# Reshaping an antibody interface on the protease Prp

An arginine near the end of a helix marks the site where this antibody Fv is modelled to meet its target, the ribosomal processing cysteine protease Prp from Vagococcus. All structures and binding effects described here come from computation, and none is an experimental result.

Target sequence (possibly a single domain): MIIANFKEANNRYTFSITGHANFDDIGKDIVCAAVSVLTTAIVNEVNRFGVMHENNDESISFSFIAVQTSQSPTDCHLYRLYEMLKENLQEIERQYPENMKVVLE

Starting antibody: VH: QVQLVESGPEMRKPGESLKISCKTSGYSSTNYLIAWVRQLPGKGLQWMGIISLLSSDTRYHPSVQGHVTMSTDSSLTTAYLQWSSLKASDTGIYYCARPIQGLQLYLGFDSWGQGTLVTVSS VL: DIQLTQSPDSLAVSLGERATINCKSSQSLLFSLFGKNELAWYQHKSGQPPKLLFFWASTRESGVSDRFSGSGSGTDFTLTIDNLQAEDVALYYCQHGQNFTFNFGQGTKLEIK

The two are predicted to dock like this:
């Protein structure tokens, strides 16, 4: 099962993801493929805005500070990327509830 | 065609300052990351750090943090590497490189500058 | 911090033979969610910038000869050069990309025997 965590506290937004979908074999697993492409696309974009991810062999994460009342274009973009990732991972969870879990903390 | 063109060779004495540049051109990608890699005499390649040309944010290898500064400018096309006080041990070739953007996030440097020779001697 | 150790430090191989260069990581580079290894290979010839050969351990970069192959997973990786040519004389490096850091192995010098 893939587990994604979204945590919001004190203007800090933290995303982490770990696990394996176990939907099919490597190379045929459409759930792993969908999550991988989506997560990579969003992480690549947050990296461009200076939010450099952390990862090991099991997980990938990023964290940033953004003030919602800020007029900063960077804060707005980062917040939208974070929300876009959450919304789309929740859609995958809805379609594949045995293979994907989204945790809101 | 993506090209990275570095500034020319530099000769300095210990304690002097230096700023070298890496200018990107032909760039139509969304990838604004530039890495710096050096080769000291008799040593292999050493990754020094990475900078976003878009945000100016950086990550340094611990061995060079506090000794060098990576920066950019408003053109979004140029990365800089700067020393406030050079050491003789800084003598070497300095490359800028572009990380490939892929499913495993910026692994592999697919475009390189020609290298800047920096010589620091009394 | 992840350490990459290449072996051998140098080797000499006769023209037309096979050269084998190993890279060992102190930690697994297989990102399980993506099923991809965060390892790259480079060729560095004197007087030229480094050239990317492989990324994701085994994915060949455009313009790299079929004589080269990358293999391995987890902690153990191999660069193989079949039918060695004089133009293959160079230093070879592995590089990891984990944790948004991009450290190289110490390098392997390849020469014609």
């Amino acid at each position: 099962m893939i587990i994604a965590n979204f945590k919001e506290a004190n203007n800090r937004y933290t995303f982490s993801i770990t696990g394996h979908a176990n939907f099919d074999d490597i190379g045929k697993d459409i759930v792993c493929a969908a999550v991988s492409v989506l997560t990579t696309a969003i992480v690549n974009e947050v990296n461009r805005f200076g939010v450099m991810h952390e990862n090991n062999d099991e997980s990938i994460s990023f964290s940033f500070i953004a003030v919602q009342t800020s007029q900063s274009p960077t804060d707005c973009h980062l917040y939208r990327l974070y929300e876009m990732l959450k919304e789309n991972l929740q859609e995958i969870e809805r379609q594949y509830p045995e293979n994907m879990k989204v945790v809101l903390e | 065609q993506v090209q990275l063109v570095e500034s020319g060779p530099e000769m300095r004495k210990p304690g002097e300052s230096l700023k070298i540049s890496c200018k990107t051109s032909g760039y139509s990608s969304t990838n604004y990351l530039i890495a710096w890699v050096r080769q000291l005499p008799g040593k292999g390649l050493q990754w020094m750090g990475i900078i976003s040309l878009l945000s100016s944010d950086t990550r340094y290898h611990p061995s060079v943090q506090g000794h060098v500064t990576m920066s950019t400018d408003s053109s979004l096309t140029t990365a800089y590497l700067q020393w406030s006080s050079l050491k003789a041990s800084d003598t070497g070739i300095y490359y800028c490189a572009r990380p490939i953007q892929g499913l495993q996030l910026y692994l592999g440097f697919d475009s390189w500058g020609q290298g800047t020779l920096v010589t620091v001697s009394s | 911090d992840i350490q990459l150790t290449q072996s051998p430090d140098s080797l000499a191989v006769s023209l037309g033979e096979r050269a084998t260069i190993n890279c060992k990581s102190s930690q697994s580079l297989l990102f399980s969610l993506f099923g991809k290894n965060e390892l790259a290979w480079y060729q560095h010839k004197s007087g030229q910038p480094p050239k990317l050969l492989f990324f994701w351990a085994s994915t060949r970069e455009s313009g790299v000869s079929d004589r080269f192959s990358g293999s391995g997973s987890g902690t153990d990786f191999t660069l193989t050069i079949d039918n060695l040519q004089a133009e293959d004389v160079a230093l070879y490096y592995c590089q990891h990309g984990q944790n948004f850091t991009f450290n190289f192995g110490q390098g392997t010098k390849l020469e014609i025997k």

Antibody residues are labelled HC (heavy chain) or LC (light chain) and numbered sequentially along each chain. Unlabelled residues belong to the target. The heavy chain lies against the helix bearing T40, N44, N47 and the arginine, R48, while the light chain mainly covers H53 to I60. Each round mutates the current lead and is compared with it.

## Round 1: LC L30->K, LC F34->V and LC N99->R

In CDR-L1, LC L30 grazes D57 and LC F34 rests on S36 and T39. LC N99, in CDR-L3, touches E54 and hydrogen-bonds with the N55 backbone.

The mutations are predicted to destabilize the complex severely, leaving no reliable binding geometry. Adding positive charge near acidic residues is evidently not enough, though the culprit is unclear.

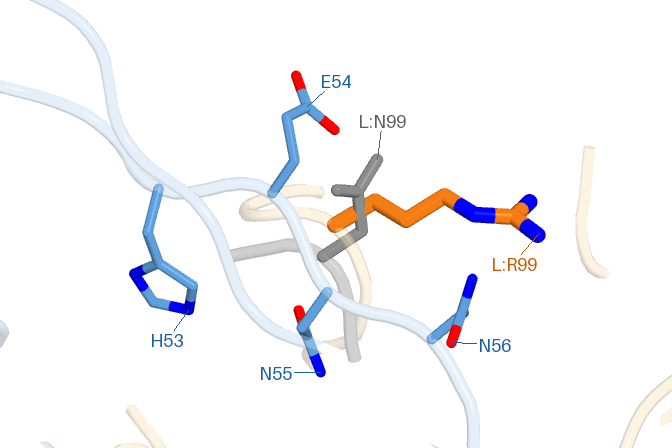
LC N99->R near H53, E54, N55 and N56, with the old side chain gray, the new one orange and target residues blue. In every panel, a dashed line is a polar contact in that particular model; the description keeps to bonds found in a majority of the models.

## Round 2: HC Y106->W and LC F102->Y

HC Y106, in CDR-H3, lies against N44 and N47 and hydrogen-bonds to the N44 backbone. LC F102 has no stable target contact.

Computed binding goes down. Neither new residue holds onto the target, and HC T30 loses its bond to R48 and HC L105 its contact with T40. Tryptophan, bulkier and lacking the hydroxyl, may fit poorly against the helix.

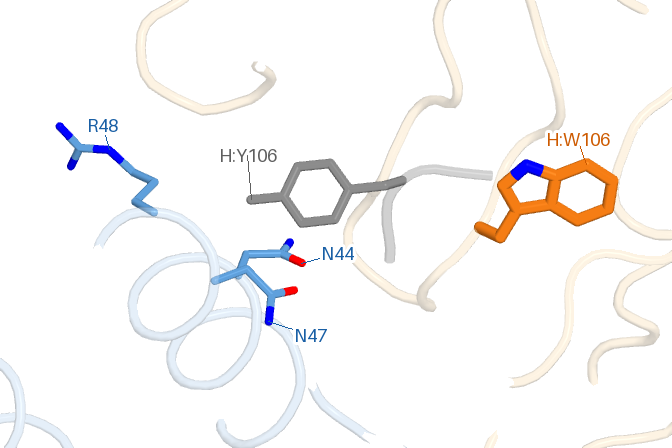
HC Y106->W beside N44, N47 and R48.

## Round 3: HC S52->Y

HC S52, in CDR-H2, hydrogen-bonds to the R48 backbone.

The predicted effect is strongly negative, and the antibody's placement becomes uncertain. A serine this close to the target's main chain probably leaves no room for a ring.

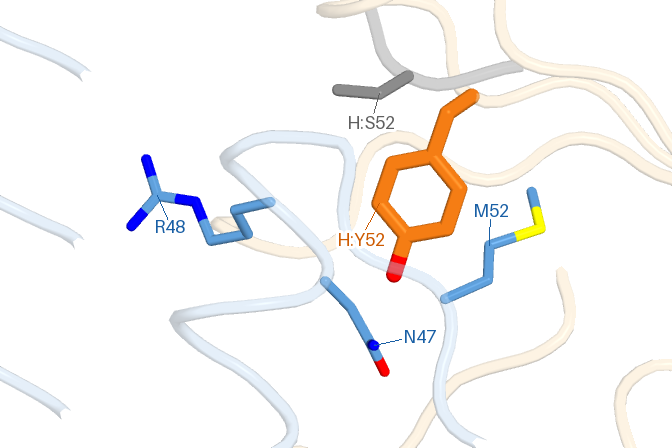
HC S52->Y with N47, R48 and M52.

## Round 4: HC T30->Q, LC F31->H and LC E38->S

The HC T30 backbone bonds to R48, LC F31 spans D57 to I60, and LC E38 hydrogen-bonds to N55.

Computed binding falls sharply, with no trustworthy arrangement of the partners. Histidine may be too polar to replace the phenyl ring against I60, but the other mutations could contribute.

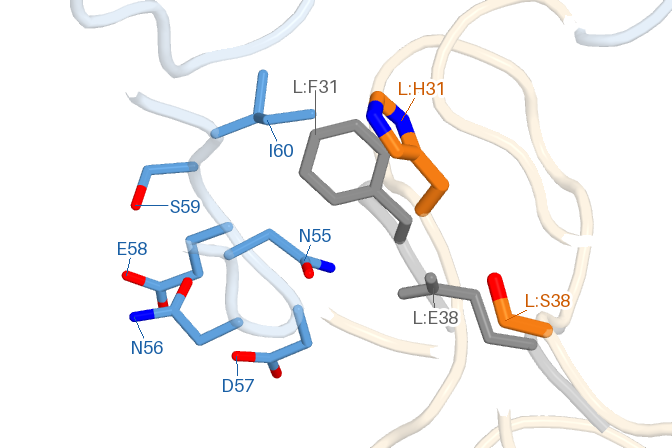
LC F31->H and LC E38->S near N55 to I60, with the variant overlaid on the earlier design's pose.

## Round 5: LC F100->Y

LC F100, in CDR-L3, nestles against N47, M52 and H53.

One added hydroxyl is predicted to destabilize the complex greatly, and no dependable model emerges. The ring probably occupies a snug space that cannot accommodate a polar tip.

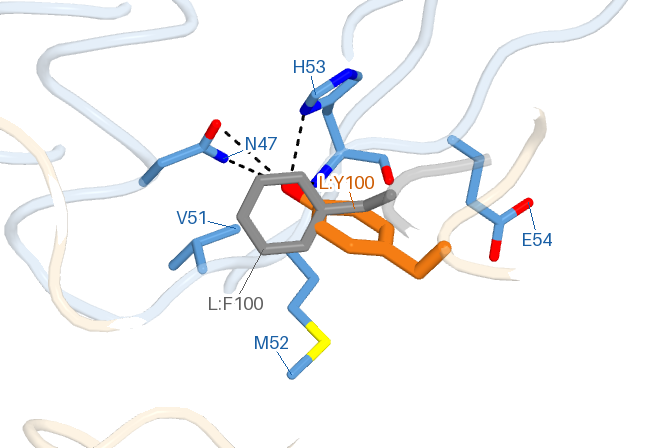
LC F100->Y among N47, V51, M52, H53 and E54.

## Round 6: HC R59->L

HC R59, in CDR-H2, lies along M52 and hydrogen-bonds to its backbone.

The predicted effect is large and negative, leaving the binding mode unresolved. Leucine might seem a natural partner for methionine, but arginine's reach or charge may matter more here.

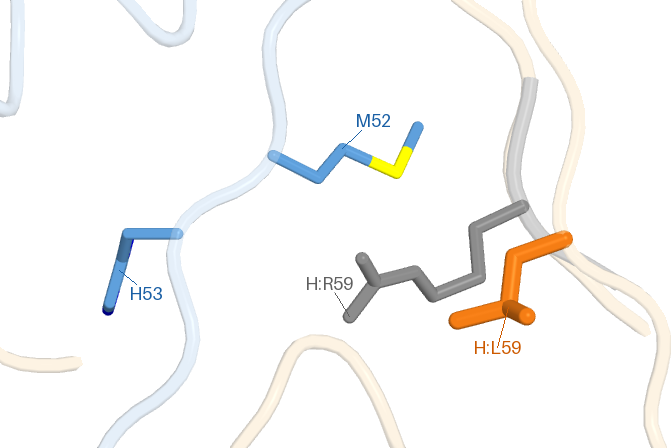
HC R59->L next to M52 and H53.

## Round 7: HC R59->I, HC L105->F and HC Y106->F

HC R59 contacts M52, HC L105 sits against T40, V43 and I60, and HC Y106 engages N44 and N47.

Computed binding drops steeply, without a credible docked structure. Replacing HC R59 with an aliphatic residue could account for this, as in round 6, so the phenylalanines cannot be judged separately.

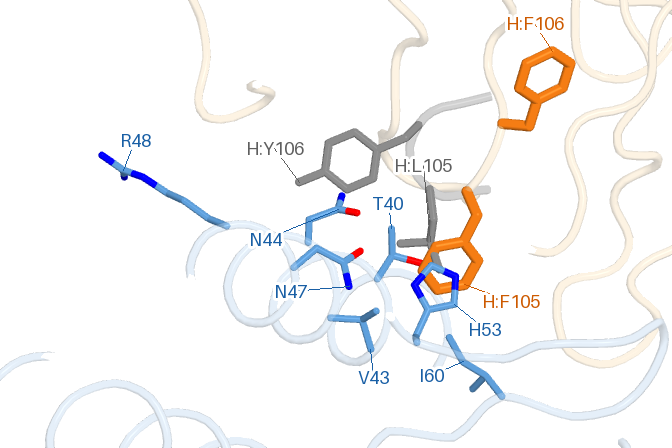
HC L105->F and HC Y106->F with T40, V43, N44, N47, R48, H53 and I60.

## Round 8: HC L33->F and HC D57->K

HC L33, in CDR-H1, only brushes N47. HC D57, in CDR-H2, rests against G50.

The pair is predicted to stabilize the complex and becomes the current lead. HC F33 now presses on N47, HC K57 keeps the G50 contact, and HC Y106 reaches H53. The ring may fill spare space, and lysine may suit a target rich in acidic residues. HC R59 loses its bond to M52, suggesting that this bond alone does not explain round 6.

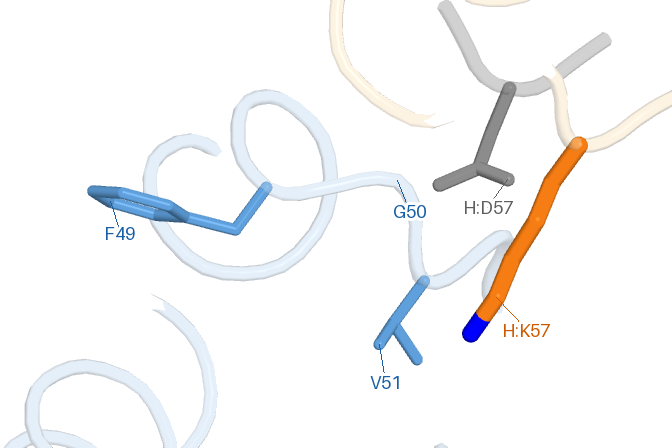
HC D57->K near F49, G50 and V51.

## Round 9: HC S52->P, HC S55->Q and LC F31->V

In the current lead, HC S52 has no persistent contact, HC S55 skims G50, and LC F31 covers D57 to I60.

The predicted effect is heavily negative, and the complex cannot be modelled with confidence. Proline may distort CDR-H2, or valine may cover too little of the target.

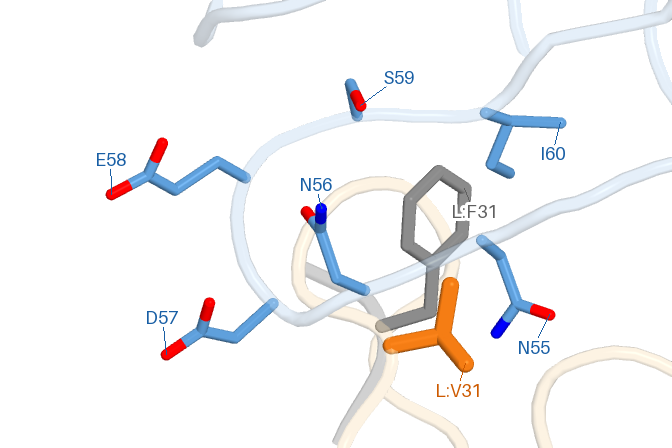
LC F31->V alongside N55 to I60.

## Round 10: LC S32->I

LC S32 forms a backbone-to-backbone hydrogen bond with D57.

Computed binding is essentially unchanged, so the current lead stays. Isoleucine keeps the bond and touches H20, while HC R59 gains a bond to the H53 backbone and HC Y106 loses contact with H53. A main-chain interaction plausibly makes this position tolerant.

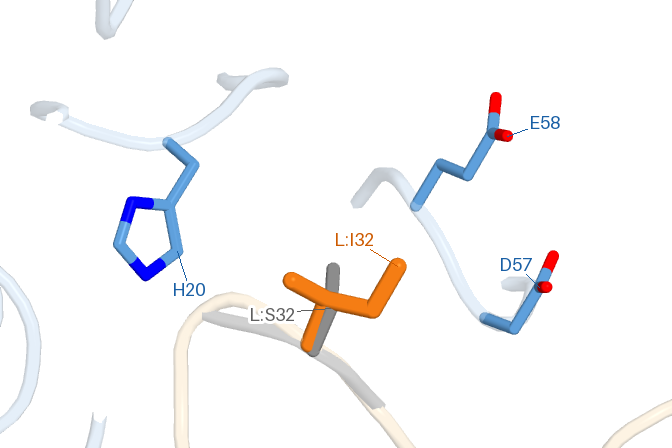
LC S32->I with H20, D57 and E58.

## Round 11: HC Y32->T, LC F34->T and LC E38->Q

HC Y32 now only grazes R48, LC F34 contacts S36 and I60, and LC E38 hydrogen-bonds to N55.

Computed binding goes up, and all three mutations join the current lead. HC T32 settles against R48, LC T34 just reaches S36, and LC Q38 has no lasting contact. Neighboring LC L33 trades V35 for S36 and T39, while LC F31 leaves E58. Removing bulky rings may let the loops seat better, though no mutation can be credited individually.

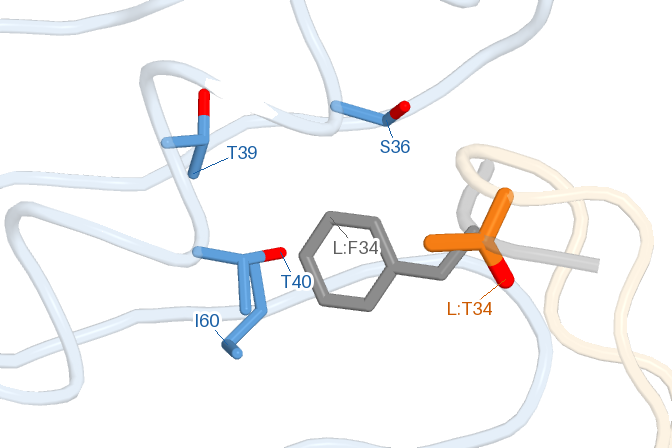
LC F34->T near S36, T39, T40 and I60.

## Round 12: HC Q101->P and LC F100->S

HC Q101, in CDR-H3, lightly touches N44. LC F100 still lies against N47, M52 and H53.

The combination is predicted to destabilize the complex substantially. HC P101 stays marginal, while LC S100 hydrogen-bonds to H53, E54 and N55, and HC R59 gains a salt bridge with E54. These polar gains apparently cannot repay the loss of the ring and nearby light-chain packing, although proline may also carry a cost.

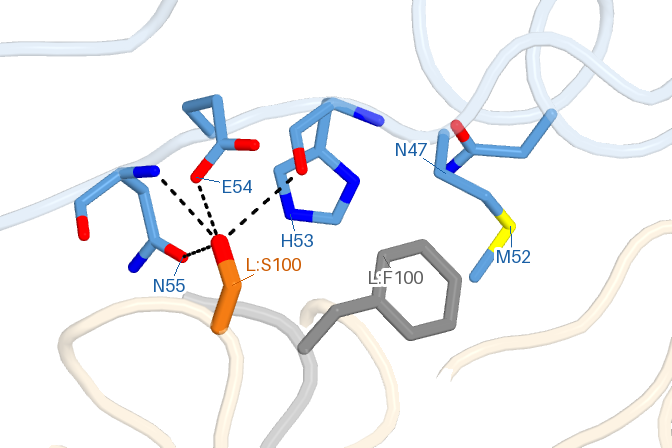
LC F100->S with N47, M52, H53, E54 and N55.

## Round 13: HC T30->S and LC F100->V

HC T30 makes only glancing contact with R48, and LC F100 meets N47, M52 and H53.

The predicted effect is negative. HC S30 remains peripheral, and HC S29 loses a backbone bond to R48. LC V100 keeps M52 and H53 but misses N47, suggesting that a smaller hydrophobic residue only partly fills the space.

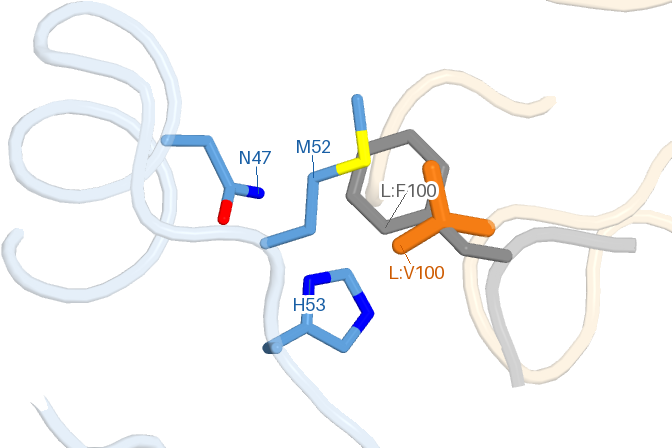
LC F100->V beside N47, M52 and H53.

## Round 14: HC G102->K and LC F31->W

The HC G102 backbone hydrogen-bonds to N44, and LC F31 lies across D57, S59 and I60.

Computed binding goes down markedly. HC K102 preserves the bond, but LC W31 retains only I60, and HC L103 and HC L54 lose T40 and R48, respectively. Either larger side chain could be shifting the antibody, despite new heavy-chain contacts with R48 and M52.

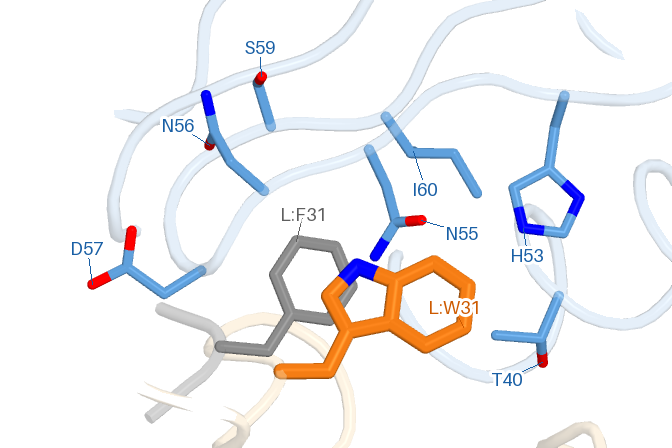
LC F31->W with T40, H53, N55, N56, D57, S59 and I60.

## Round 15: LC S28->N

LC S28, in CDR-L1, touches D57.

The predicted effect is neutral, and the mutation is not kept. Asparagine adds a hydrogen bond to D57, while contacts elsewhere come and go. A bond at the interface edge may gain little over bonding to water.

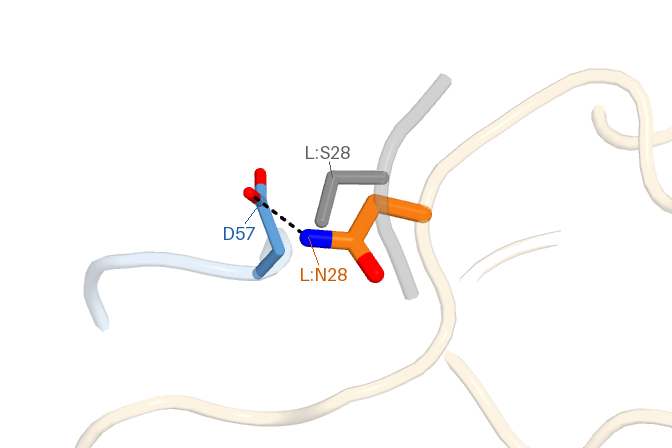
LC S28->N next to D57.

## Round 16: LC T101->Q

LC T101, in CDR-L3, has no consistent contact with the target.

Computed binding holds level, leaving the current lead in place. Glutamine also finds no partner, which probably explains the indifference, although LC N99 slips off E54.

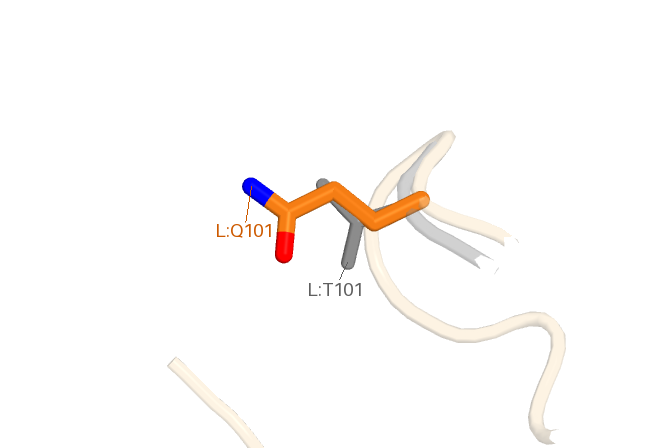
LC T101->Q, with no target residue close enough to draw.

## Round 17: HC L54->V

HC L54, in CDR-H2, rests against R48.

This mutation is predicted to stabilize the complex and is carried forward. Valine keeps the R48 contact, and LC N99 loses its contact with E54. The contacts do not explain the gain.

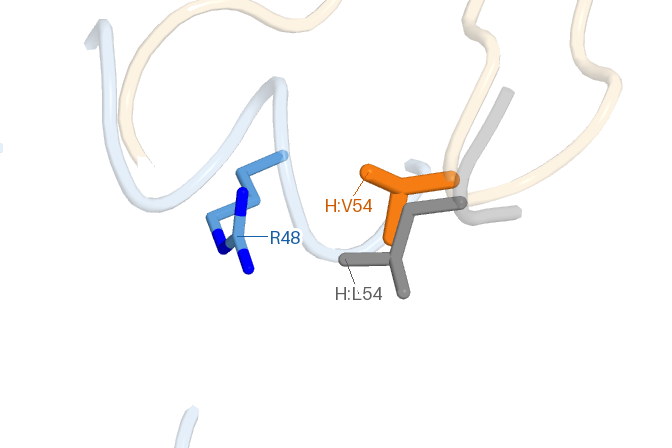
HC L54->V against R48.

## The resulting antibody

The round 17 design is the best overall, with a confidently modelled interface and computed binding far above the start. It carries HC Y32->T, HC L33->F, HC L54->V, HC D57->K, LC F34->T and LC E38->Q.

Final antibody: VH: QVQLVESGPEMRKPGESLKISCKTSGYSSTNTFIAWVRQLPGKGLQWMGIISLVSSKTRYHPSVQGHVTMSTDSSLTTAYLQWSSLKASDTGIYYCARPIQGLQLYLGFDSWGQGTLVTVSS VL: DIQLTQSPDSLAVSLGERATINCKSSQSLLFSLTGKNQLAWYQHKSGQPPKLLFFWASTRESGVSDRFSGSGSGTDFTLTIDNLQAEDVALYYCQHGQNFTFNFGQGTKLEIK

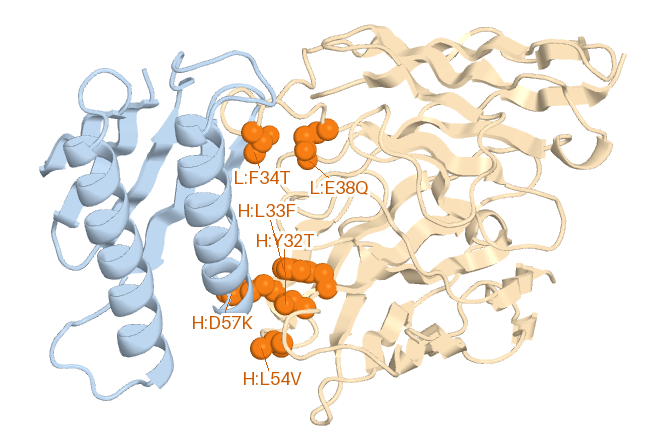
The final complex, with the target pale blue, the antibody pale orange and mutated side chains as orange spheres.

## What this target wants from a binder

The predictions favor phenylalanine at LC 100, against N47, M52 and H53, where even tyrosine is costly. They also favor keeping LC F31 over D57, S59 and I60, and HC Y106 bonded to N44 and N47, although replacements at these two positions always came with other mutations.

Around R48, the models prefer compact side chains: valine at HC 54, serine over tyrosine at HC 52, and possibly threonine at HC 32. A ring at HC 33 and lysine at HC 57 help as a pair. HC R59 is worth retaining even without a steady final contact.

Leucines at HC 103, HC 105 and LC 33 supply nonpolar packing around S36 to T40, and the backbones of HC S29, HC G102, LC S32 and LC N99 supply hydrogen bonds. The predictions argue against crowding the R48 backbone, trading well-fitted rings for polar groups, or expecting much from extra contacts at the rim.